The binder, a nanobody, covered a mixed surface on a cupin domain-containing protein from a Gammaproteobacteria bacterium: largely hydrophobic strands, flanked by loops rich in acidic residues and a short helix near the C-terminus.

Target: MHRNELGGVPLVLDPELLAGRGLEDAPAQVGREVGNPRRIVVAPEANPKTSMLFYGDVIVVVYESPPGTFELEDTLFDEYVHVLAGKLILTDRQGNVREVDTGDHVLVPKGFCGTWKMEGEVYRELVVAEKKTLMEDARAA

Starting nanobody: QVQLVESGGGLVQVGGSLRLSCVVSGSVRNVLSMGWYRQAPGKRREMVADILIFGLTVYAGSVKGRFTISRDNAKKTSYLQMNNVKPEDTGVYYCRLLSSDTYWGQGTQVTVSS

This is the structural model for those sequences.
């Protein structure tokens, strides 16, 4: 939902979407896109499913994927993640490991380099990230 | 150096279709978004369609269901498929790429005639 569609009314996030019902198929987001920093280490069996719950100065997304592992290099923004199903295992280049279980939260800071491992029957997360420059540039032009 | 070159603009009849292309030259890392914006005479430039992180697509309400954004990474090209065009779609269409910096094309004119 775009901010403009709300007219200032608070948005309650749809619990069906958070539970993984009604998500849309998304294209693969690794190795094929211009400037995509992700590299496949273990390919998920299928493409992810997503829903964008809010689009404004932040982006709020539900992302769901089968298990898999990517390598990330120099991410461009801070990313808040709430693990809704499965487990996320983050390993930095120094070998430090952070495990984030269902119900837990992690902030992945701008500039992260390391592996992003998704485990479980499915992996689902709620993501919040800043979109600050996209809207401002459009208005200034 | 990074350059964006739009093509495919022109004259199109109401209800018709047009496909815009934007070719990216140069080297770009860590793309946050790639999209299309438009500016009608006397109006501000507005977002038309954008491809964001995770491959999410966003459309202006006025074009939702009629326009489709896509990209071909091998060709470094973004496309805007415009279907069922209306007079209010008339304007200059700009390609935009956002990474650590913001890049704009020079624009391509779309004119919808009755």
């Amino acid at each position: 939902m775009h901010r403009n569609e709300l007219g200032g009314v608070p948005l309650v996030l749809d619990p069906e979407l958070l539970a993984g019902r009604g998500l849309e198929d998304a294209p693969a987001q690794v190795g094929r896109e211009v400037g995509n920093p992700r590299r496949i280490v273990v390919a998920p069996e299928a493409n992810p499913k997503t829903s964008m719950l809010f689009y404004g100065d932040v982006i709020v997304v539900v992302y769901e994927s089968p298990p898999g592992t990517f390598e990330l290099e120099d991410t461009l923004f801070d990313e808040y993640v709430h693990v809704l199903a499965g487990k996320l295992i983050l390993t930095d280049r120094q070998g430090n490991v952070r495990e984030v279980d269902t119900g837990d939260h992690v902030l992945v800071p701008k500039g992260f380099c390391g592996t992003w491992k998704m485990e479980g029957e499915v992996y689902r997360e709620l993501v919040v990230a800043e979109k600050k420059t996209l809207m401002e540039d459009a208005r200034a032009a | 150096q990074v350059q964006l070159v739009e093509s495919g603009g022109g004259l199109v009849q109401v209800g018709g279709s047009l496909r815009l292309s934007c070719v990216v030259s140069g080297s770009v890392r860590n793309v946050l978004s790639m999209g299309w914006y438009r500016q009608a005479p006397g109006k501000r430039r507005e977002m038309v369609a954008d491809i964001l992180i995770f491959g999410l697509t966003v459309y202006a309400g006025s074009v939702k269901g009629r326009f489709t954004i896509s990209r071909d990474n091998a060709k470094k090209t973004s496309y805007l498929q415009m279907n069922n065009v209306k007079p209010e779609d008339t304007g200059v269409y700009y390609c935009r790429l956002l990474s650590s910096d913001t890049y704009w094309g020079q624009g391509t004119q779309v004119t919808v005639s009755s």

All structures and binding outcomes here were computed predictions, not measurements. Residues are numbered sequentially along each chain, not by an antibody scheme.

At the start, CDR1 lay against target V34, G35 and the D74 to F77 loop, CDR2 covered target M52, Y55, V61 and V127, and CDR3 touched target L134. Each step edited the template, meaning the best design so far.

## Step 1: Position 98

With L98->K in CDR3, predicted binding came out far stronger than for the starting design. The leucine had rested on target L134, whereas the lysine lay against target E136, where a positive charge plausibly suited the acidic surroundings. Binder L32 and I53 took up contact with L134, binder N30 gained a hydrogen bond to the backbone of target E73, and binder R45 left target A141. This became the template.

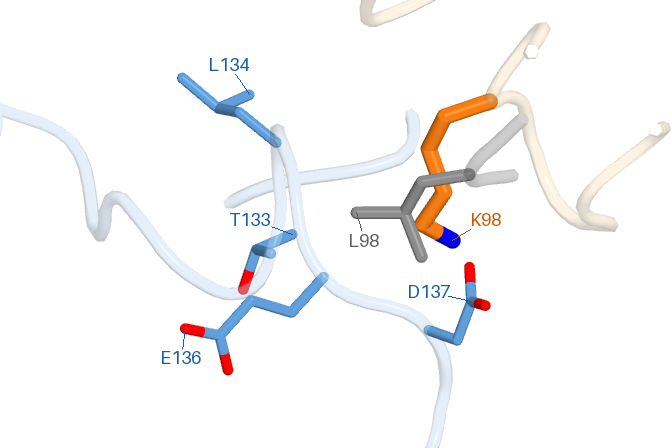
L98->K beside target L134 and E136, with the old side chain in gray, the new one in orange and target residues in blue. These views use one predicted model apiece and draw its polar contacts as dashes; some don't hold up in repeat predictions, and the text doesn't count them.

## Step 2: Position 53

In silico, I53->E in CDR2 lowered affinity for the target. The isoleucine had touched both target F77 and L134, and the glutamate kept only F77. A carboxylate was probably a poor exchange for a branched hydrocarbon between two nonpolar residues. I53 stayed.

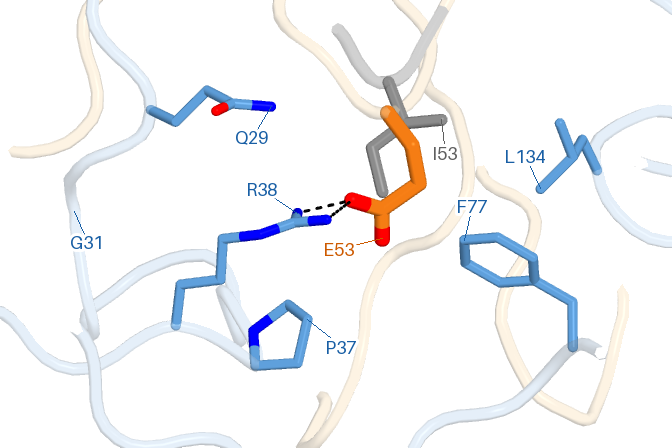
I53->E with target R38, F77 and L134.

## Step 3: Position 56

Engineering L56->P into CDR2 gave the target a tighter predicted partner. Proline kept the leucine's contacts with target M52 and V61 and added T50. Binder I51 also reached target P27, although binder F54 lost target Y63. The compact ring may have fitted these strands more closely while stiffening the loop. P56 joined K98 in the template.

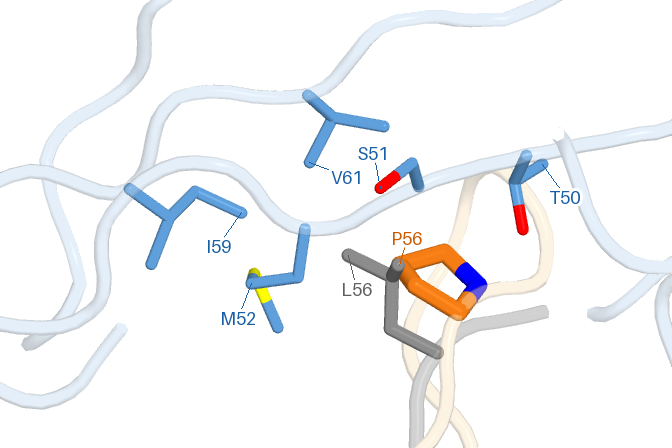
L56->P with target T50, M52 and V61.

## Step 4: Positions 28, 30, 32 and 98

The binder with V28->S, N30->R and L32->F in CDR1 and K98->N in CDR3 was predicted to underperform the template by a wide margin. Its pose shifted. Binder R30 formed a salt bridge with target D74 but lacked the asparagine's hydrogen bonds to the E73 and D74 backbone. Binder F32 traded target L76 and L134 for I59 and K131, and binder N98 left target E136 to bond with the K132 backbone. Position 28 remained peripheral. No single edit could be blamed, and none was kept.

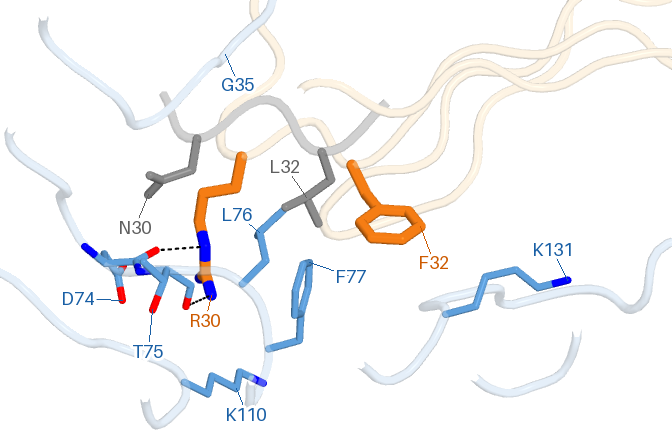
N30->R and L32->F with target D74, L76, F77 and K131.

## Step 5: Positions 29, 32, 53 and 96

With R29->K and L32->N in CDR1, I53->V in CDR2 and R96->T in CDR3, modelled binding came out much weaker. The nanobody again shifted. Binder K29 lacked the arginine's salt bridge to target E73, binder N32 and V53 both lost target L134, and binder T96 gave up an already faint contact. Thinning the hydrophobic cover over L134 was one possible cause, though the edits were not separated. The template stood.

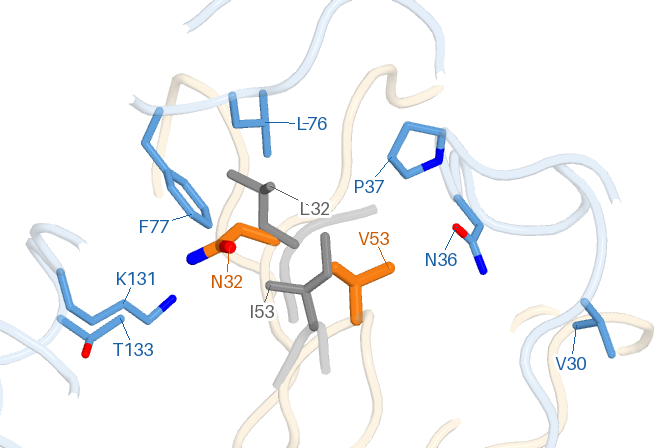
L32->N and I53->V with target N36, L76 and F77.

## Step 6: Positions 27, 29, 30 and 52

In silico, S27->Q, R29->N and N30->M in CDR1 together with L52->D in CDR2 sharply lowered affinity. No reliable complex emerged, so only the old contacts offered clues. Methionine could not reproduce the side-chain hydrogen bonding of binder N30, and aspartate put a charge where binder L52 had met target M135. Either might have contributed, and the set was dropped.

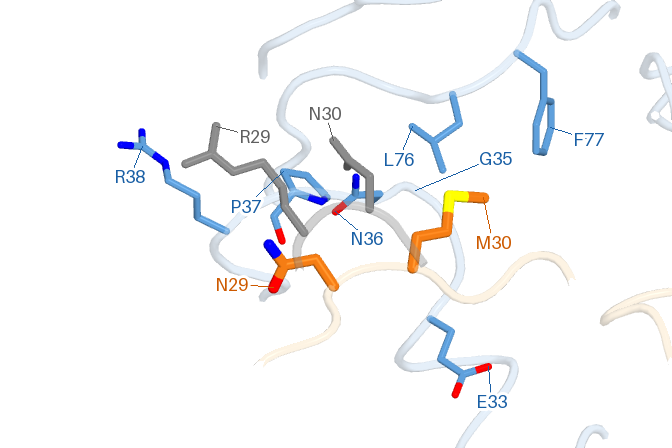
R29->N and N30->M with target E33, G35, N36 and L76.

## Step 7: Position 29

Building R29->S into CDR1 left the target with an essentially unchanged partner, by prediction. The arginine had formed a salt bridge with target E73, while the serine made no lasting contact. That ion pair apparently added little, as is common where water competes for the charges. The template kept R29.

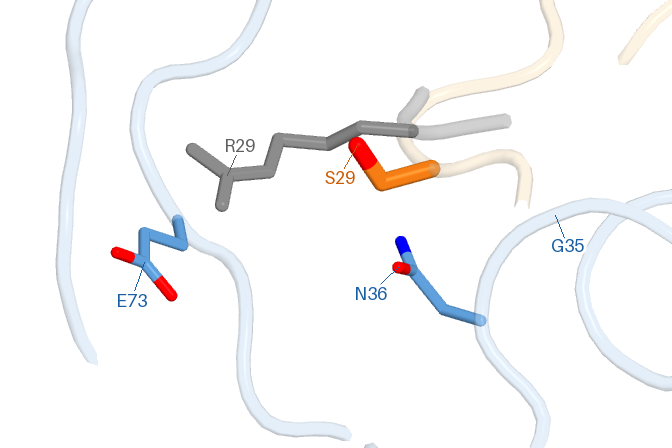
R29->S with target G35, N36 and E73.

## Step 8: Position 56

The binder with P56->D in CDR2 fell far short of the template in predicted binding. The proline's fit against target T50, M52 and V61 gave way to an uncertain placement of the whole nanobody. Both leucine and proline had been accommodated here, which suggested that the site needed a nonpolar side chain and resisted burying a charge. P56 was retained.

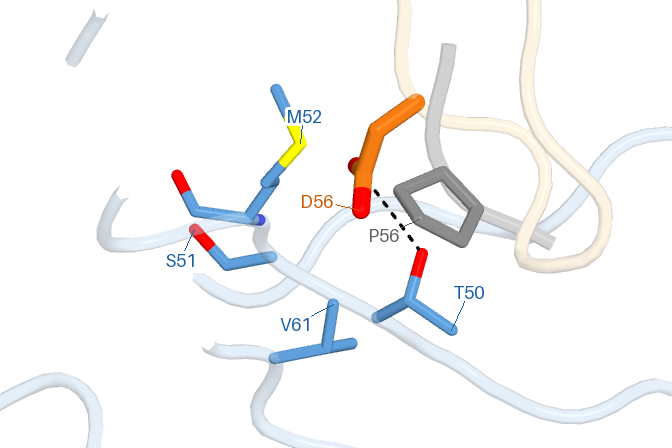
P56->D with target T50, M52 and V61.

## Step 9: Position 31

With V31->I in CDR1, computed binding came out about equal to the template's. The valine had only grazed target V30, G31, V34 and N36. Isoleucine settled against target V30, and binder V58 picked up target M52, but neither contact brought a clear benefit. The edit was not adopted.

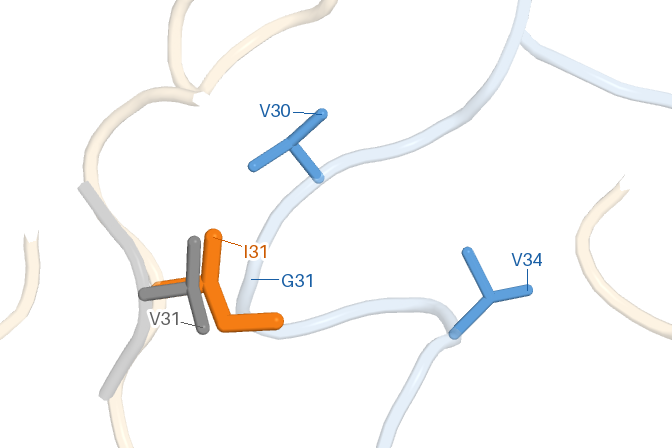
V31->I with target V30, G31 and V34.

## Step 10: Positions 30, 32, 55 and 99

In silico, N30->T and L32->F in CDR1, G55->R in CDR2 and S99->T in CDR3 greatly reduced affinity. The complex could not be modelled with confidence. The set altered the hydrogen bonding to target E73 and D74, enlarged the residue on target L76, F77 and L134, and put a long side chain where glycine had skimmed target A26 to A28 and T50. Their shares in the loss were unknown, and all were discarded.

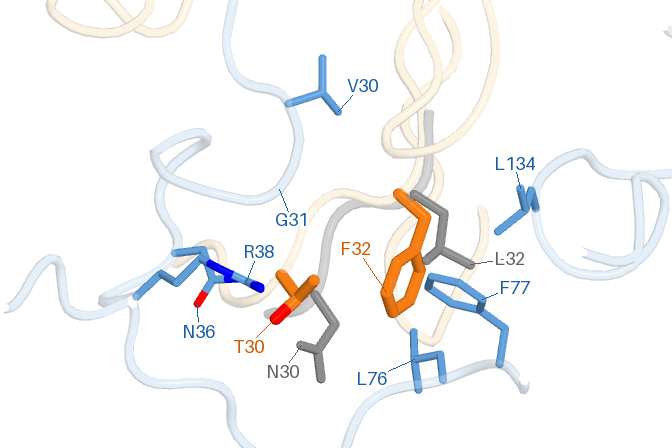
L32->F and N30->T, with the variant laid onto the earlier design's pose, beside target L76, F77 and L134.

## Step 11: Position 31

Introducing V31->L into CDR1 was predicted to give the target neither a tighter nor a looser partner. Leucine turned the valine's glancing contacts into packing on target V34, while binder R29 came near the like charge of target R39. With three aliphatic residues performing alike, this position seemed tolerant of their differences in shape. V31 remained.

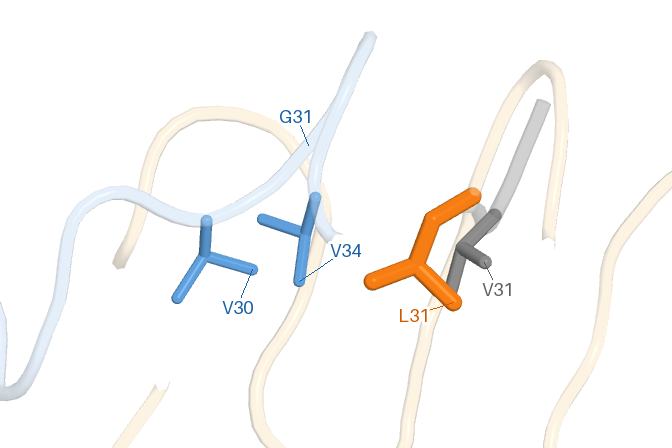
V31->L with target V30, G31 and V34.

## Step 12: Positions 29, 55, 59 and 99

The binder with R29->Y in CDR1, G55->L and Y59->F in CDR2 and S99->G in CDR3 trailed the template badly in modelled binding. It found no dependable position on the target. Binder Y59 and S99 had made little or no contact, and the R29 salt bridge had looked dispensable in step 7. Crowding at binder position 55 was therefore a reasonable suspect, though not isolated here. Nothing was carried forward.

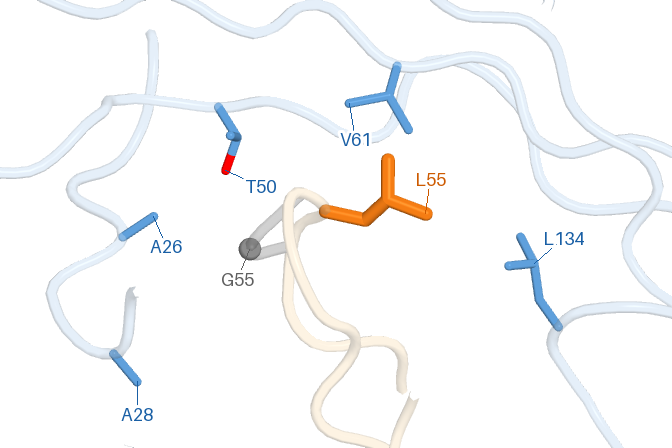
G55->L with target A26, A28, T50 and V61.

## Step 13: Position 55

With G55->Y alone in CDR2, predicted binding came out far weaker, and no convincing pose was found. The glycine had made only slight contact with target A26, P27, A28 and T50. It may have mattered by leaving room, or by allowing a backbone turn that other residues adopt poorly. Either reading also fitted the variants carrying arginine or leucine here. G55 stayed.

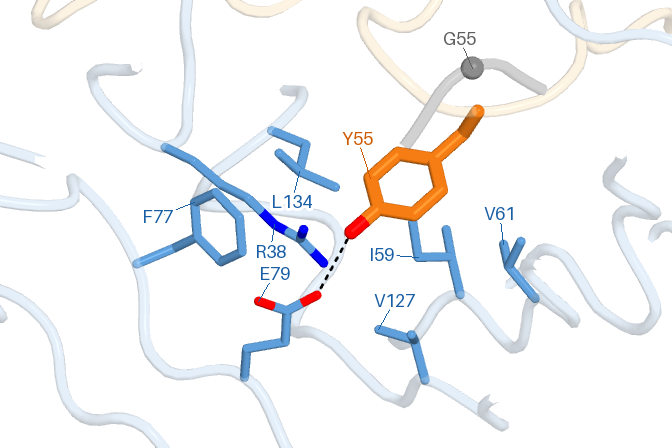
G55->Y with target I59, V61, F77 and V127.

## Step 14: Position 32

In silico, L32->I in CDR1 lowered affinity. Isoleucine touched the same target residues as leucine, L76, F77 and L134, and binder V58 gained target M52, so the contacts did not explain the decline. Branching closer to the backbone may have fitted less comfortably. The template kept L32.

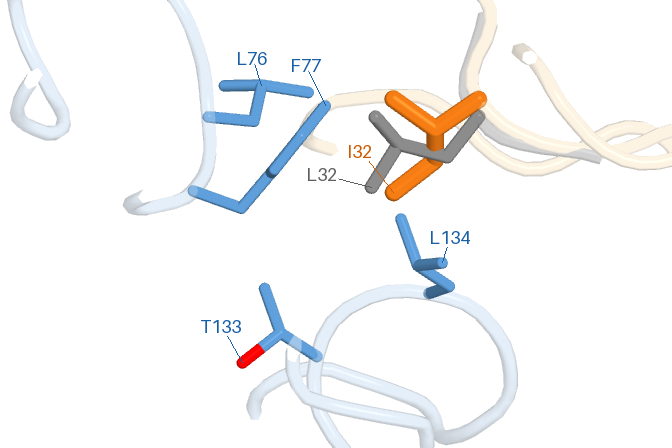
L32->I with target L76, F77 and L134.

## Step 15: Position 54

Putting F54->S into CDR2 made the nanobody a much looser partner for the target in the prediction. The phenylalanine had lain against target V61, F77 and V127, and with serine no trustworthy binding mode remained. So short a side chain presumably left that space unfilled. The edit was set aside.

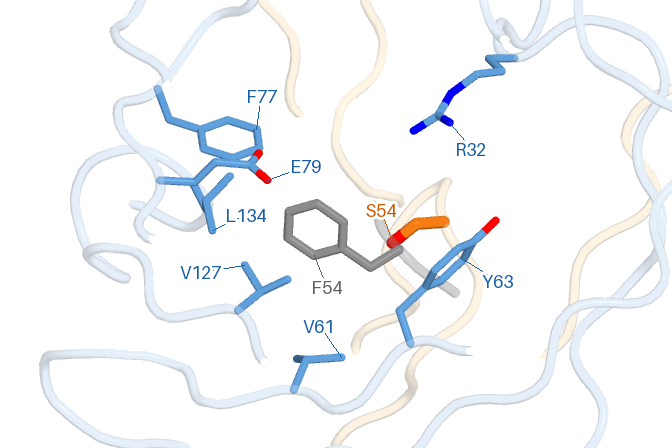
F54->S with target V61, F77 and V127.

## Step 16: Positions 54, 99, 100 and 102

The binder with F54->R in CDR2 and S99->A, S100->R and T102->V in CDR3 was predicted to outbind the template. Binder R54 kept the contact with target V127, reached Y63 and formed salt bridges with E79 and E125, despite the nearby positive charge of target R32. Its backbone also bonded to target T50. Unlike serine, arginine apparently had the length to occupy this site, along with a charge to match its acids.

Binder R100 stayed on target L76 and added a salt bridge to D74, binder V102 met target D137, and position 99 still only brushed L76. Binder V28 and N30 gained backbone hydrogen bonds to target V34 and R32, respectively. The gain belonged to the edits as a group, and all four entered the template.

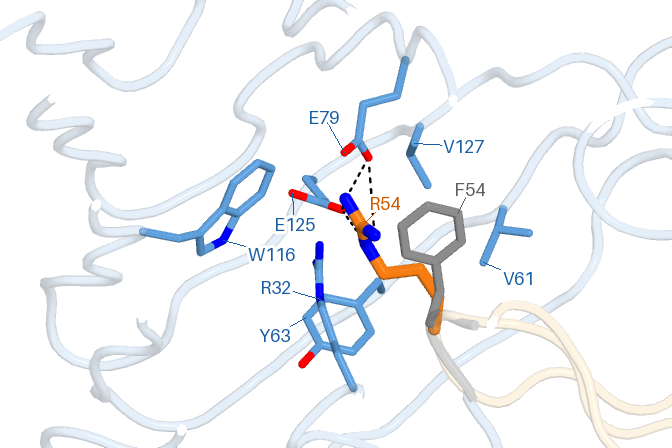
F54->R with target R32, Y63, E79, E125 and V127.

## Step 17: Position 52

With L52->Y in CDR2, modelled binding came out far weaker than for the template. The leucine had nestled among target M52, I59 and M135. Tyrosine lost I59, reached target L134 and hydrogen-bonded to target Y55, while binder D50 lost target M135 and binder R29 lost its packing on target E73. The larger ring may have disturbed a close fit by more than its new contacts repaid. L52 was kept.

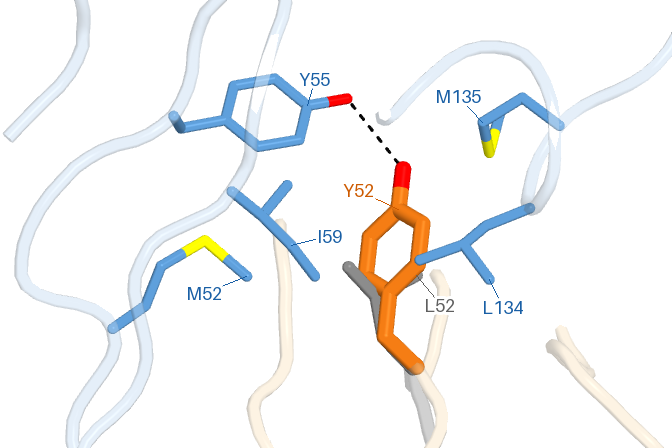
L52->Y with target M52, Y55, I59 and M135.

## What the target wanted

The best design came from step 16 and carried F54->R, L56->P, L98->K, S99->A, S100->R and T102->V. It had a confidently modelled interface and was predicted to bind far better than the starting nanobody.

Final nanobody: QVQLVESGGGLVQVGGSLRLSCVVSGSVRNVLSMGWYRQAPGKRREMVADILIRGPTVYAGSVKGRFTISRDNAKKTSYLQMNNVKPEDTGVYYCRLKARDVYWGQGTQVTVSS

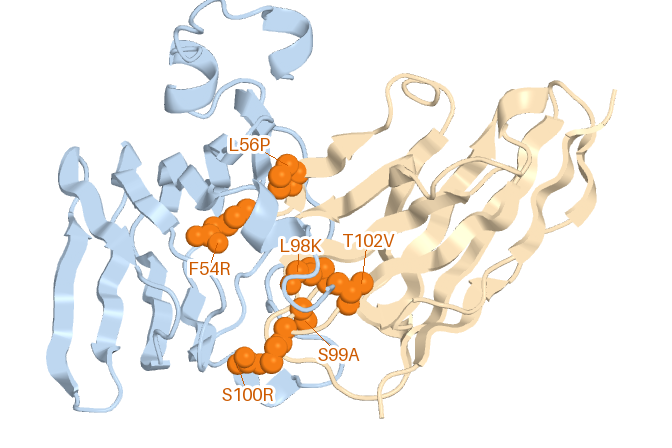
The whole final complex, with the target in pale blue, the binder in pale orange and side chains that differ from the start as orange spheres.

The predictions favored a closely fitted nonpolar core. Binder L32 and I53 covered target F77 and L134, binder L52 sat among target M52, I59 and M135, and binder P56 rested on target T50, M52 and V61. They also favored glycine at binder position 55 and a large side chain at 54.

Positive charge appeared to suit the target's acidic patches. Lysine at binder position 98, beside target E136, gave the largest gain from a single edit. Arginines at binder positions 54 and 100 paired with target E79, E125 and D74, though they were tested only within a group. Binder N30 held the backbone of target E73 and D74 but was never changed alone, while positions 29 and 31 tolerated the single edits tried.

In the binder, the predictions argued against acidic residues at 53 or 56, tyrosine at 52 or 55, serine at 54, and even the modest change from leucine to isoleucine at 32.